Mutational analysis of a nanobody designed against arsenate reductase

The target is arsenate reductase (glutaredoxin) from Bacteroidota, with the sequence: MIRVYHNPRCTKSREALAYLDEKGLEYEVVEYMKEPLTPMDLESVLEALDMSAEDLIRTNESVWKDDFKGKELDEDELILAMIEHPKLMQRPIVLNAGKAVVARPAEEIEKVL

The starting nanobody, numbered sequentially rather than by an antibody scheme, is: QLQLVESGGGLVQAGGSLRLSCTASGRTDAMGWFRQGPGKEREFVALINLEKDKTYYADSVKGRFTISRDNAKNTLYLQMNSLKSEDTAVYYCAASEEDYISKYTNTYWGKGTRVTVSS

In silico complex, binder last:
């Protein structure tokens, strides 16, 4: 089952769903802004992405600049930052069969099909 | 079916302590505590990966709460010290037969135990 980590307010996130719809693929949607991930969820996602937490953080967000920029944070601390502040997490993320991509652009989804 | 039974909730004054317990009816590879305060979404409090012996704490409780497990009794504990009014919530035990807790896969939940912290 394809899983999409989705923010409805994000154009790229909506485009990922449209891409899957056009292909007639079934998927489940995770609205992580409403139901934050656990640290264990995010660790699993990062492993599937083959990314560090640092690679997934949206550093242009005000909360990053205000609360985190300039601090030396380890992997676990960066994971907790994204859990406590879900808008820090890059999106959309499409996971399938133990592999994941950041679907920017939506065509990246092909890599996990 | 895995069953979880929580206990230890109650009324306590700010600055006080409580210890929550959760007994699992079967094998678990991950367990943890979540809470839901008045008008808030359910949030993780503390988690433990029993295979890796790794613990995770929400920033709001780090240094004040300690998660631990008694393997002989198959019981998870949450020691809550230096309690604040904002810790008032229903606390839920969670467990998985896999070595992680996810809201999107087979995770078992207890019925919850209420903690009220008065000022």
């Amino acid at each position: 089952m394809i899983r999409v980590y989705h923010n409805p307010r994000c154009t790229k996130s909506r485009e990922a769903l449209a891409y899957l719809d056009e292909k007639g693929l079934e998927y489940e949607v995770v609205e992580y802004m409403k139901e934050p991930l656990t640290p264990m969820d995010l660790e699993s996602v990062l492993e599937a992405l083959d990314m560090s937490a640092e690679d997934l953080i949206r550093t242009n967000e005000s909360v990053w600049k205000d609360d985190f920029k300039g601090k030396e944070l380890d992997e676990d601390e960066l994971i907790l930052a994204m859990i406590e502040h879900p808008k820090l997490m890059q999106r959309p993320i499409v996971l399938n069969a133990g592999k994941a991509v950041v679907a920017r652009p939506a065509e990246e989804i092909e890599k996990v099909l | 079916q895995l069953q979880l039974v929580e206990s230890g909730g109650g009324l306590v004054q700010a600055g006080g302590s409580l210890r929550l317990s959760c007994t699992a009816s079967g094998r678990t590879d991950a367990m943890g505590w979540f809470r839901q305060g008045p008008g808030k979404e359910r949030e993780f409090v503390a988690l433990i990966n029993l295979e890796k012996d790794k613990t995770y704490y929400a920033d709001s409780v780090k240094g004040r709460f300690t998660i631990s497990r008694d393997n002989a009794k198959n019981t998870l504990y949450l020691q809550m010290n230096s309690l604040k009014s904002e810790d008032t919530a229903v606390y839920y035990c969670a467990a998985s037969e896999e070595d992680y807790i996810s809201k999107y896969t087979n995770t078992y939940w207890g019925k919850g135990t209420r903690v009220t912290v008065s000022s």

All structures and effects described here are computed predictions, and none rests on a binding measurement.

The first mutant carries K103L, replacing a nanobody lysine that hydrogen bonds to the backbone of target P36. Predicted binding is stronger, and the mutant becomes the current lead. L103 rests against target E35, while nanobody Y104 loses its contact with target D41. Nonpolar packing may be worth more here than a hydrogen bond from a flexible lysine.

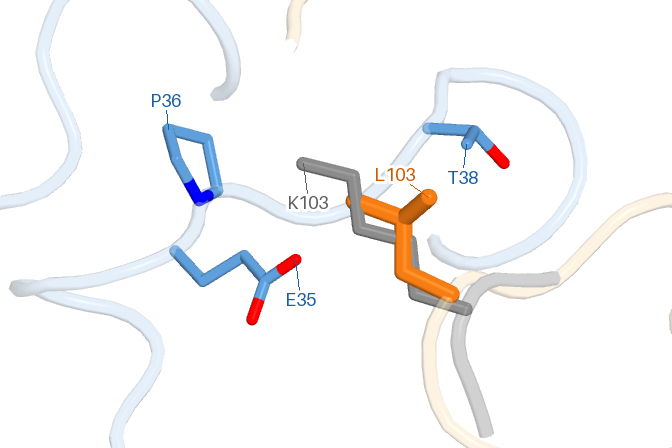
K103L, with the old side chain in gray, the new one in orange, and target E35, P36 and T38 in blue. The close-ups each come from a single predicted structure, whose polar contacts are dashed; the text counts only contacts that most of the models share.

T105E puts a glutamate in place of a threonine that only grazes target R3. Predicted affinity is much lower, and the mutation is set aside. The nanobody can no longer be placed reliably on the target, so there are no new contacts to explain the loss.

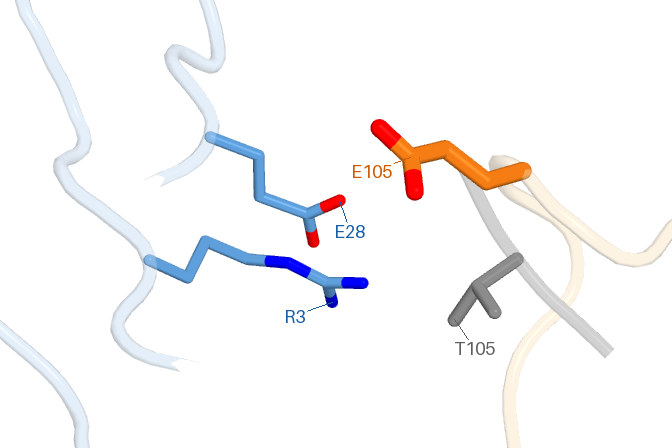
T105E beside target R3 and E28.

L50F enlarges a nanobody leucine that makes no consistent contact with the target. Predicted binding is essentially unchanged, and the current lead stays. The phenylalanine also fails to engage the target, which probably accounts for the indifference.

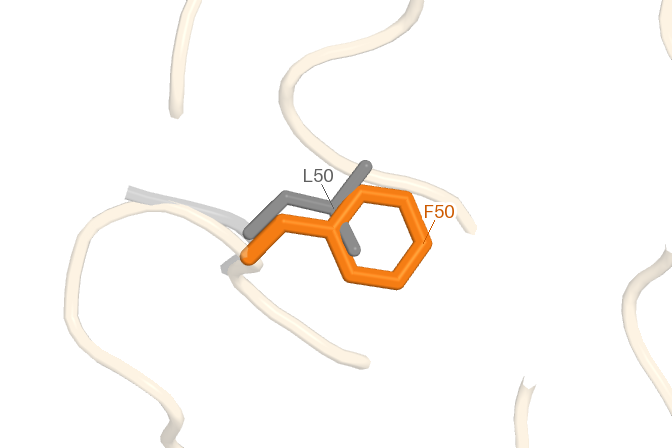
L50F, with no target residue near enough to show.

L50F/I101L/T105E combines the preceding two mutations with a change at nanobody I101, which lies against target M40 and forms a backbone hydrogen bond to target T38. The combination is predicted to weaken binding and is not kept. L101 retains the hydrogen bond but loses the M40 contact, and E105 forms a salt bridge with target R3 while approaching the like charge of target E28. Lost packing and repulsion could both contribute.

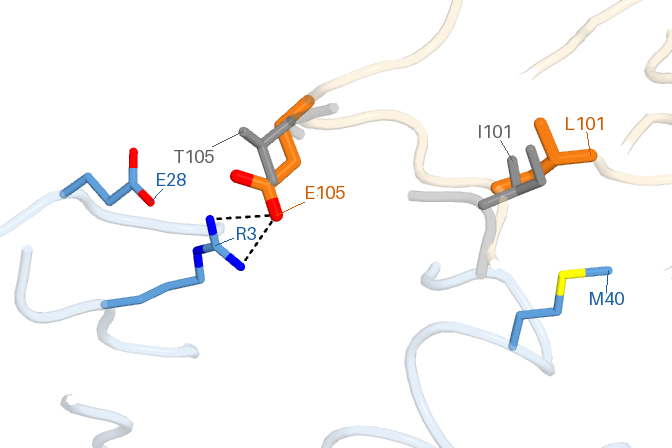
I101L and T105E with target R3, E28 and M40.

L47P alters a leucine that sits against target P39 and M40. It is expected to hurt binding severely, and the leucine stays. No dependable binding mode emerges. Proline has less reach and lacks a backbone amide hydrogen, so it may both remove hydrophobic contact and distort the nanobody framework.

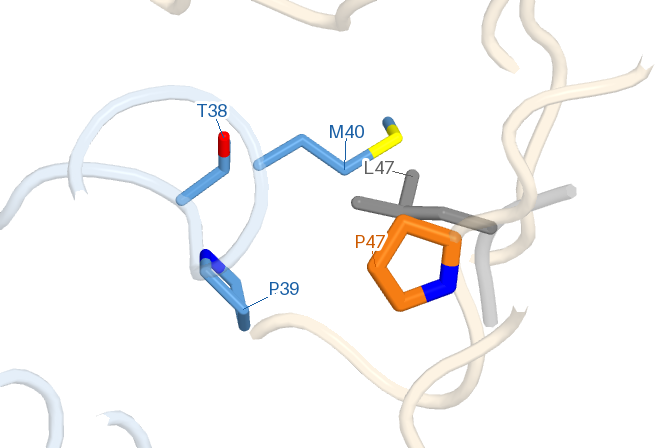
L47P facing target T38, P39 and M40.

Y56M/S102K/Y104W changes three hydrogen-bonding residues of the nanobody. Y56 contacts target P39, M40 and E43 and bonds to E43, S102 bonds to target D41, and Y104 covers target V30 and L37 while bonding to the E35 backbone. Predicted binding is far weaker, and the mutant is discarded. Its position on the target is uncertain. Disruption of those hydrogen bonds is a plausible cause, although no single mutation can be blamed.

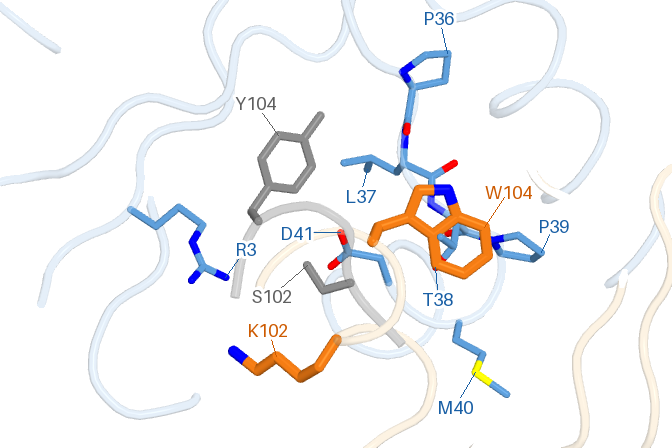
Y104W and S102K overlaid on the current lead's pose, near target R3 and P36 through D41.

In L47V/N49E/Y104R, the original leucine contacts target P39 and M40, the asparagine brushes M40, and the tyrosine engages target V30, L37 and the E35 backbone. These mutations are predicted to diminish binding greatly and are dropped. The modelled complex is unreliable, but a shorter side chain and new charges would plausibly suit these largely nonpolar contacts poorly.

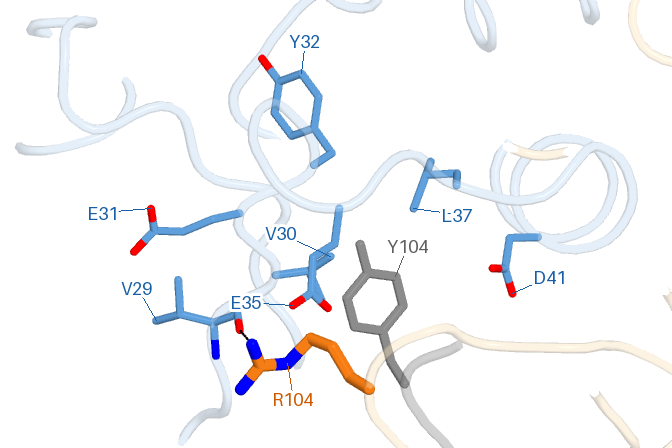
Y104R among target residues including V30, E35, L37 and D41.

K54N removes a lysine that forms salt bridges with target E43 and D76. Predicted affinity is far lower, so the current lead keeps K54. The mutant has no well-defined placement. Asparagine is short and neutral, and the result suggests that a positive charge reaching this acidic pair helps anchor the nanobody.

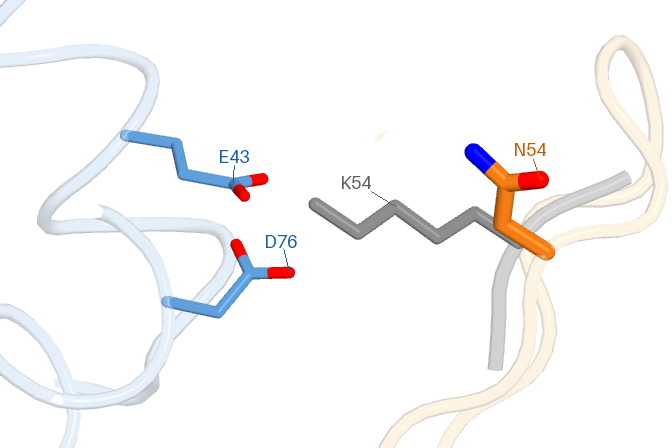
K54N overlaid on the current lead's pose, with target E43 and D76.

L47F/I48N/N49D rewrites a nanobody segment in which L47 meets target P39 and M40, while I48 and N49 only skim M40. The change is predicted to weaken binding sharply and is not adopted. No trustworthy contacts can be read from it. Crowding by the ring, loss of a hydrophobic framework residue and added negative charge near an acidic target are all possible causes.

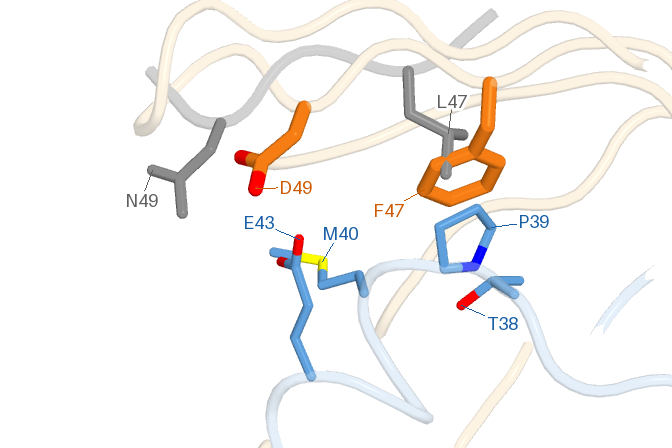
L47F and N49D with target T38, P39, M40 and E43.

Y100V/I101L/T105E replaces the tyrosine and isoleucine that lie against target M40, along with the threonine at the edge of target R3. It is predicted to boost binding and becomes the current lead. V100 contacts target M40 and D41, L101 holds both M40 and the backbone hydrogen bond to target T38, and E105 pairs with R3. Because I101L and T105E fare worse alongside L50F, the smaller valine may let the loop accommodate them, although Y100V is not tested alone.

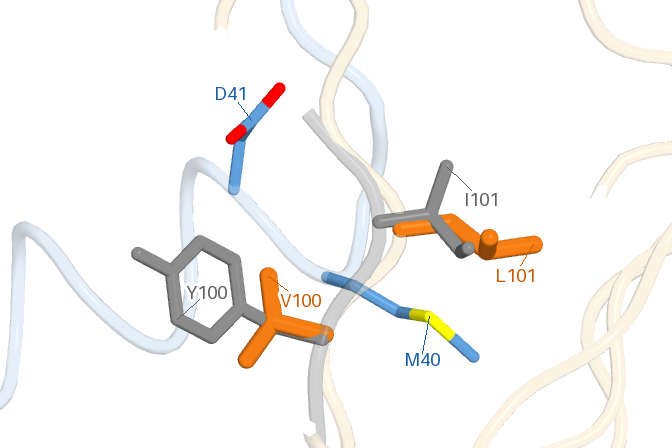
I101L and Y100V next to target M40 and D41.

E97R reverses the charge of a nanobody residue with no persistent target contact. Predicted binding is weaker, and the current lead is retained. R97 does not engage the target either, and the only gain is a contact between nanobody L47 and target T38. The contacts leave this outcome unexplained.

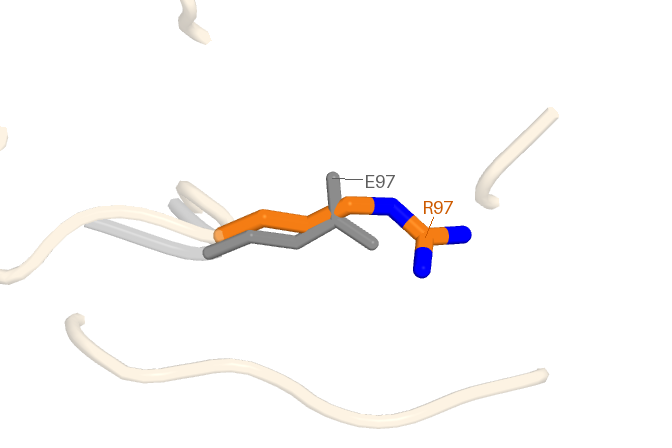
E97R, with no target residue in drawing range.

E97R/D99G/N106G repeats that reversal and adds glycines in place of D99, which lightly touches target M40, and N106, which has no regular partner on the target. Predicted affinity is higher, and all three mutations are carried forward. Contacts at these positions remain as they were. Since E97R alone is unfavorable, one or both glycines probably matter, perhaps by letting the binding loop adopt a less strained shape.

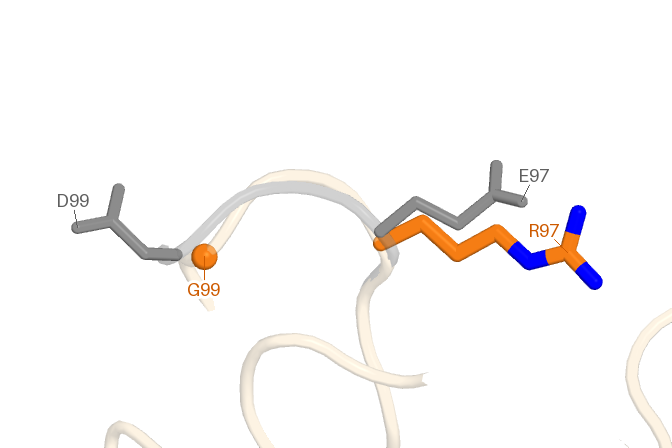
D99G and E97R, with no target residue close enough to draw.

N49M/K54H/L103N changes the asparagine bordering target M40, the lysine bridging target E43 and D76, and the leucine that now rests on target E35 and P36. The set is expected to hurt binding greatly and is rejected. No reliable arrangement of the complex is found. Histidine is shorter than lysine and mostly neutral, so lost salt bridges would agree with K54N, though the other mutations may add to the cost.

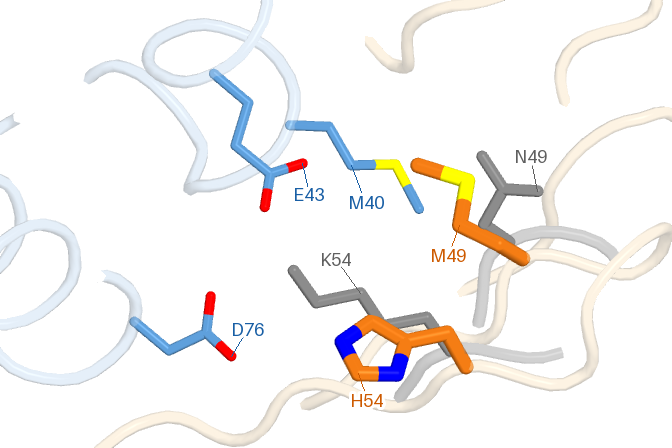
K54H and N49M overlaid on the current lead's pose, with target M40, E43 and D76.

T55I replaces a nanobody threonine that lacks any lasting target contact. Predicted affinity is about the same, and the mutation is not kept. I55 also stays out of the interface, but neighboring Y56 trades target M40 for contacts with target D76 and L80, including a hydrogen bond to D76. Nanobody V100 loses target D41. These gains and losses may cancel.

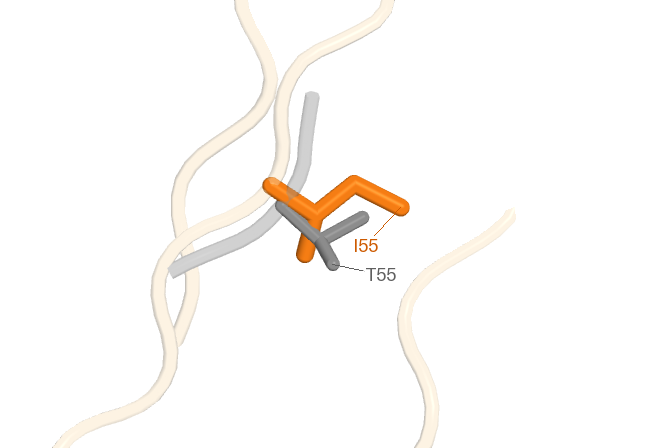
T55I, with no target residue near enough to appear.

L50F/E98S changes two nanobody residues, neither in consistent contact with the target. The pair is predicted to strengthen binding and joins the current lead. Neither new residue engages the target, and nanobody V100 loses its contact with target D41, so direct contacts offer no explanation. L50F alone has little effect in an earlier lead. Removing negative charge near an acidic target may therefore be what helps, but E98S is not isolated.

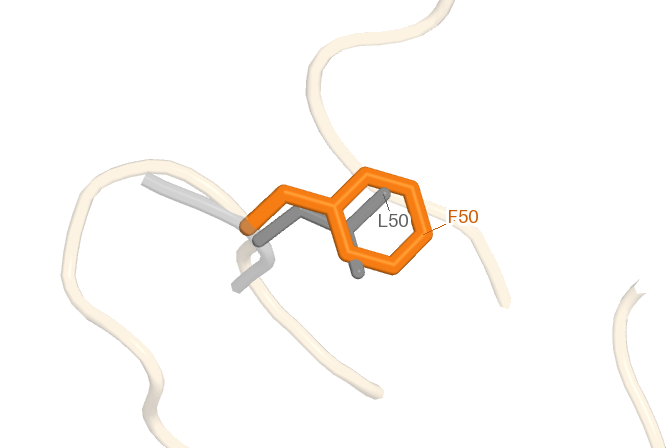
L50F, with no target residue close enough to include.

L47Y/N49D/K52F alters the leucine against target P39 and M40, the asparagine just touching M40, and a lysine in marginal contact with target E43. Predicted binding is much weaker, and the current lead stands. The mutant's orientation is unresolved. It shares an aromatic residue at nanobody position 47 and an aspartate at 49 with L47F/I48N/N49D, so bulk or negative charge may again be responsible.

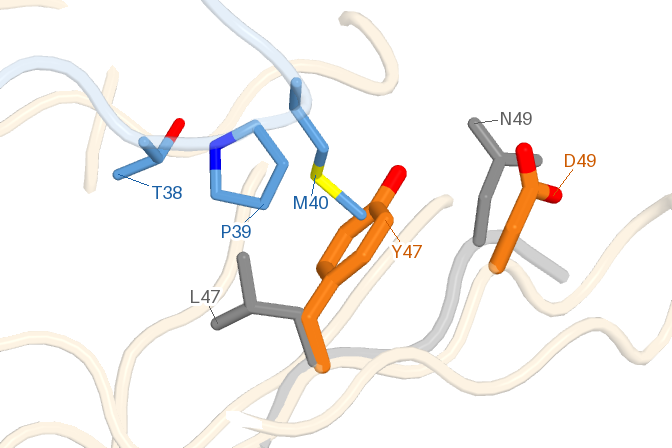
L47Y and N49D overlaid on the current lead's pose, with target T38, P39 and M40.

K54H/L101N/E105D changes the lysine paired with target E43 and D76, the leucine engaging target T38 and M40, and the glutamate that bridges to target R3 near E28. It is predicted to diminish binding substantially and is discarded. The nanobody binds differently in this model: H54 contacts and hydrogen bonds to target E77, N101 meets target P39, D76 and I79 and hydrogen bonds to D76, and D105 has no stable partner. These contacts apparently cannot replace the original salt bridges and M40 packing.

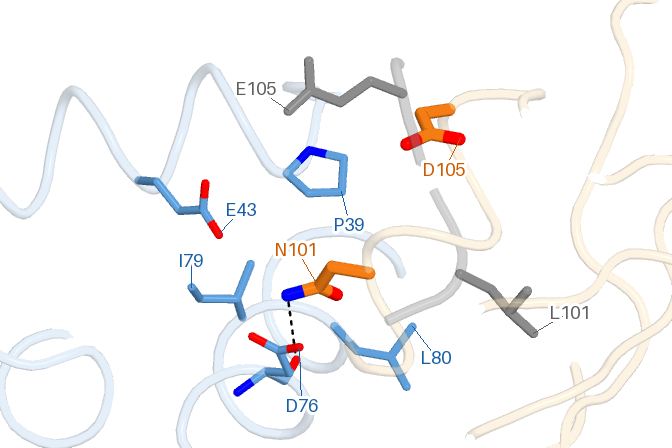
L101N and E105D, with the current lead overlaid on the mutant's pose, and target P39, E43, D76, I79 and L80.

L47I exchanges the leucine on target P39 and M40 for its isomer. Predicted binding is little changed, and the leucine is retained. I47 preserves both contacts, while nanobody Y56 leaves M40 for target D76 and L80 and hydrogen bonds to D76. An aliphatic side chain of the same size appears to serve about equally well.

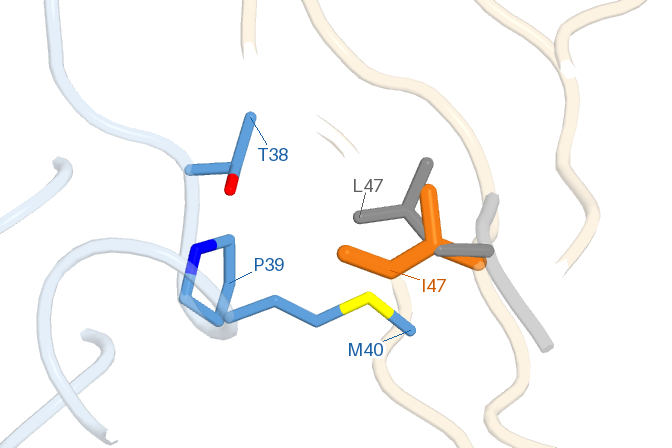
L47I against target T38, P39 and M40.

The best design overall is the lead obtained with L50F/E98S. It carries L50F/E97R/E98S/D99G/Y100V/I101L/K103L/T105E/N106G relative to the starting nanobody, its predicted binding is far stronger, and its interface is modelled with confidence.

Its sequence is: QLQLVESGGGLVQAGGSLRLSCTASGRTDAMGWFRQGPGKEREFVALINFEKDKTYYADSVKGRFTISRDNAKNTLYLQMNSLKSEDTAVYYCAASRSGVLSLYEGTYWGKGTRVTVSS

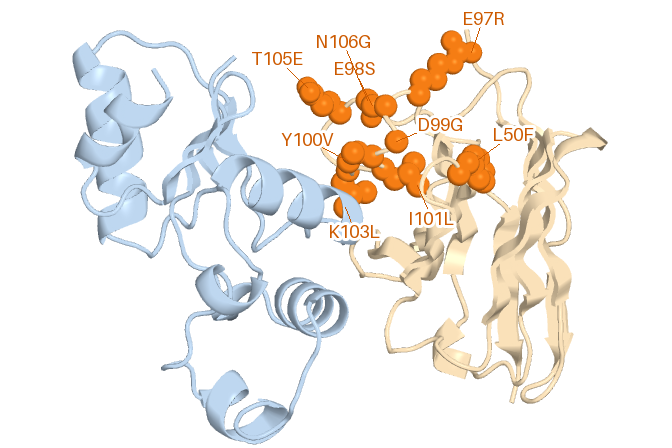
The final complex, with the target in pale blue, the nanobody in pale orange and the mutated side chains as orange spheres.

The predictions favor a binder that surrounds target P39 and M40 with nonpolar side chains and meets the nearby charges with polar partners. Nanobody A30, L47, Y56, V100 and L101 gather around M40, while F34 covers target T38 and F44 covers target P39 and I83. Position 47 suits leucine or isoleucine. Proline there is strongly disfavored, as are valine and aromatic residues in the combinations tried. Position 54 appears to need a long, positive side chain for target E43 and D76, since every mutant lacking the lysine has much lower predicted affinity.

Around this core, the favored design keeps hydrogen bonds from nanobody Y56 to target E43, from S102 to target D41, from the L101 backbone to target T38, and from Y104 to the backbone of target E35. Y104 also covers target V30 and L37, and leucine is preferred to lysine at nanobody position 103. Glutamate at 105 can pair with target R3, but it is strongly disfavored alone and is part of a gain only alongside V100 and L101. Glycines and fewer acidic residues in the same loop are likewise favored in combination, without adding contacts. The predictions argue against combinations that disturb the hydrogen-bonding residues, place an acid at nanobody position 49, or make the nonpolar contacts polar.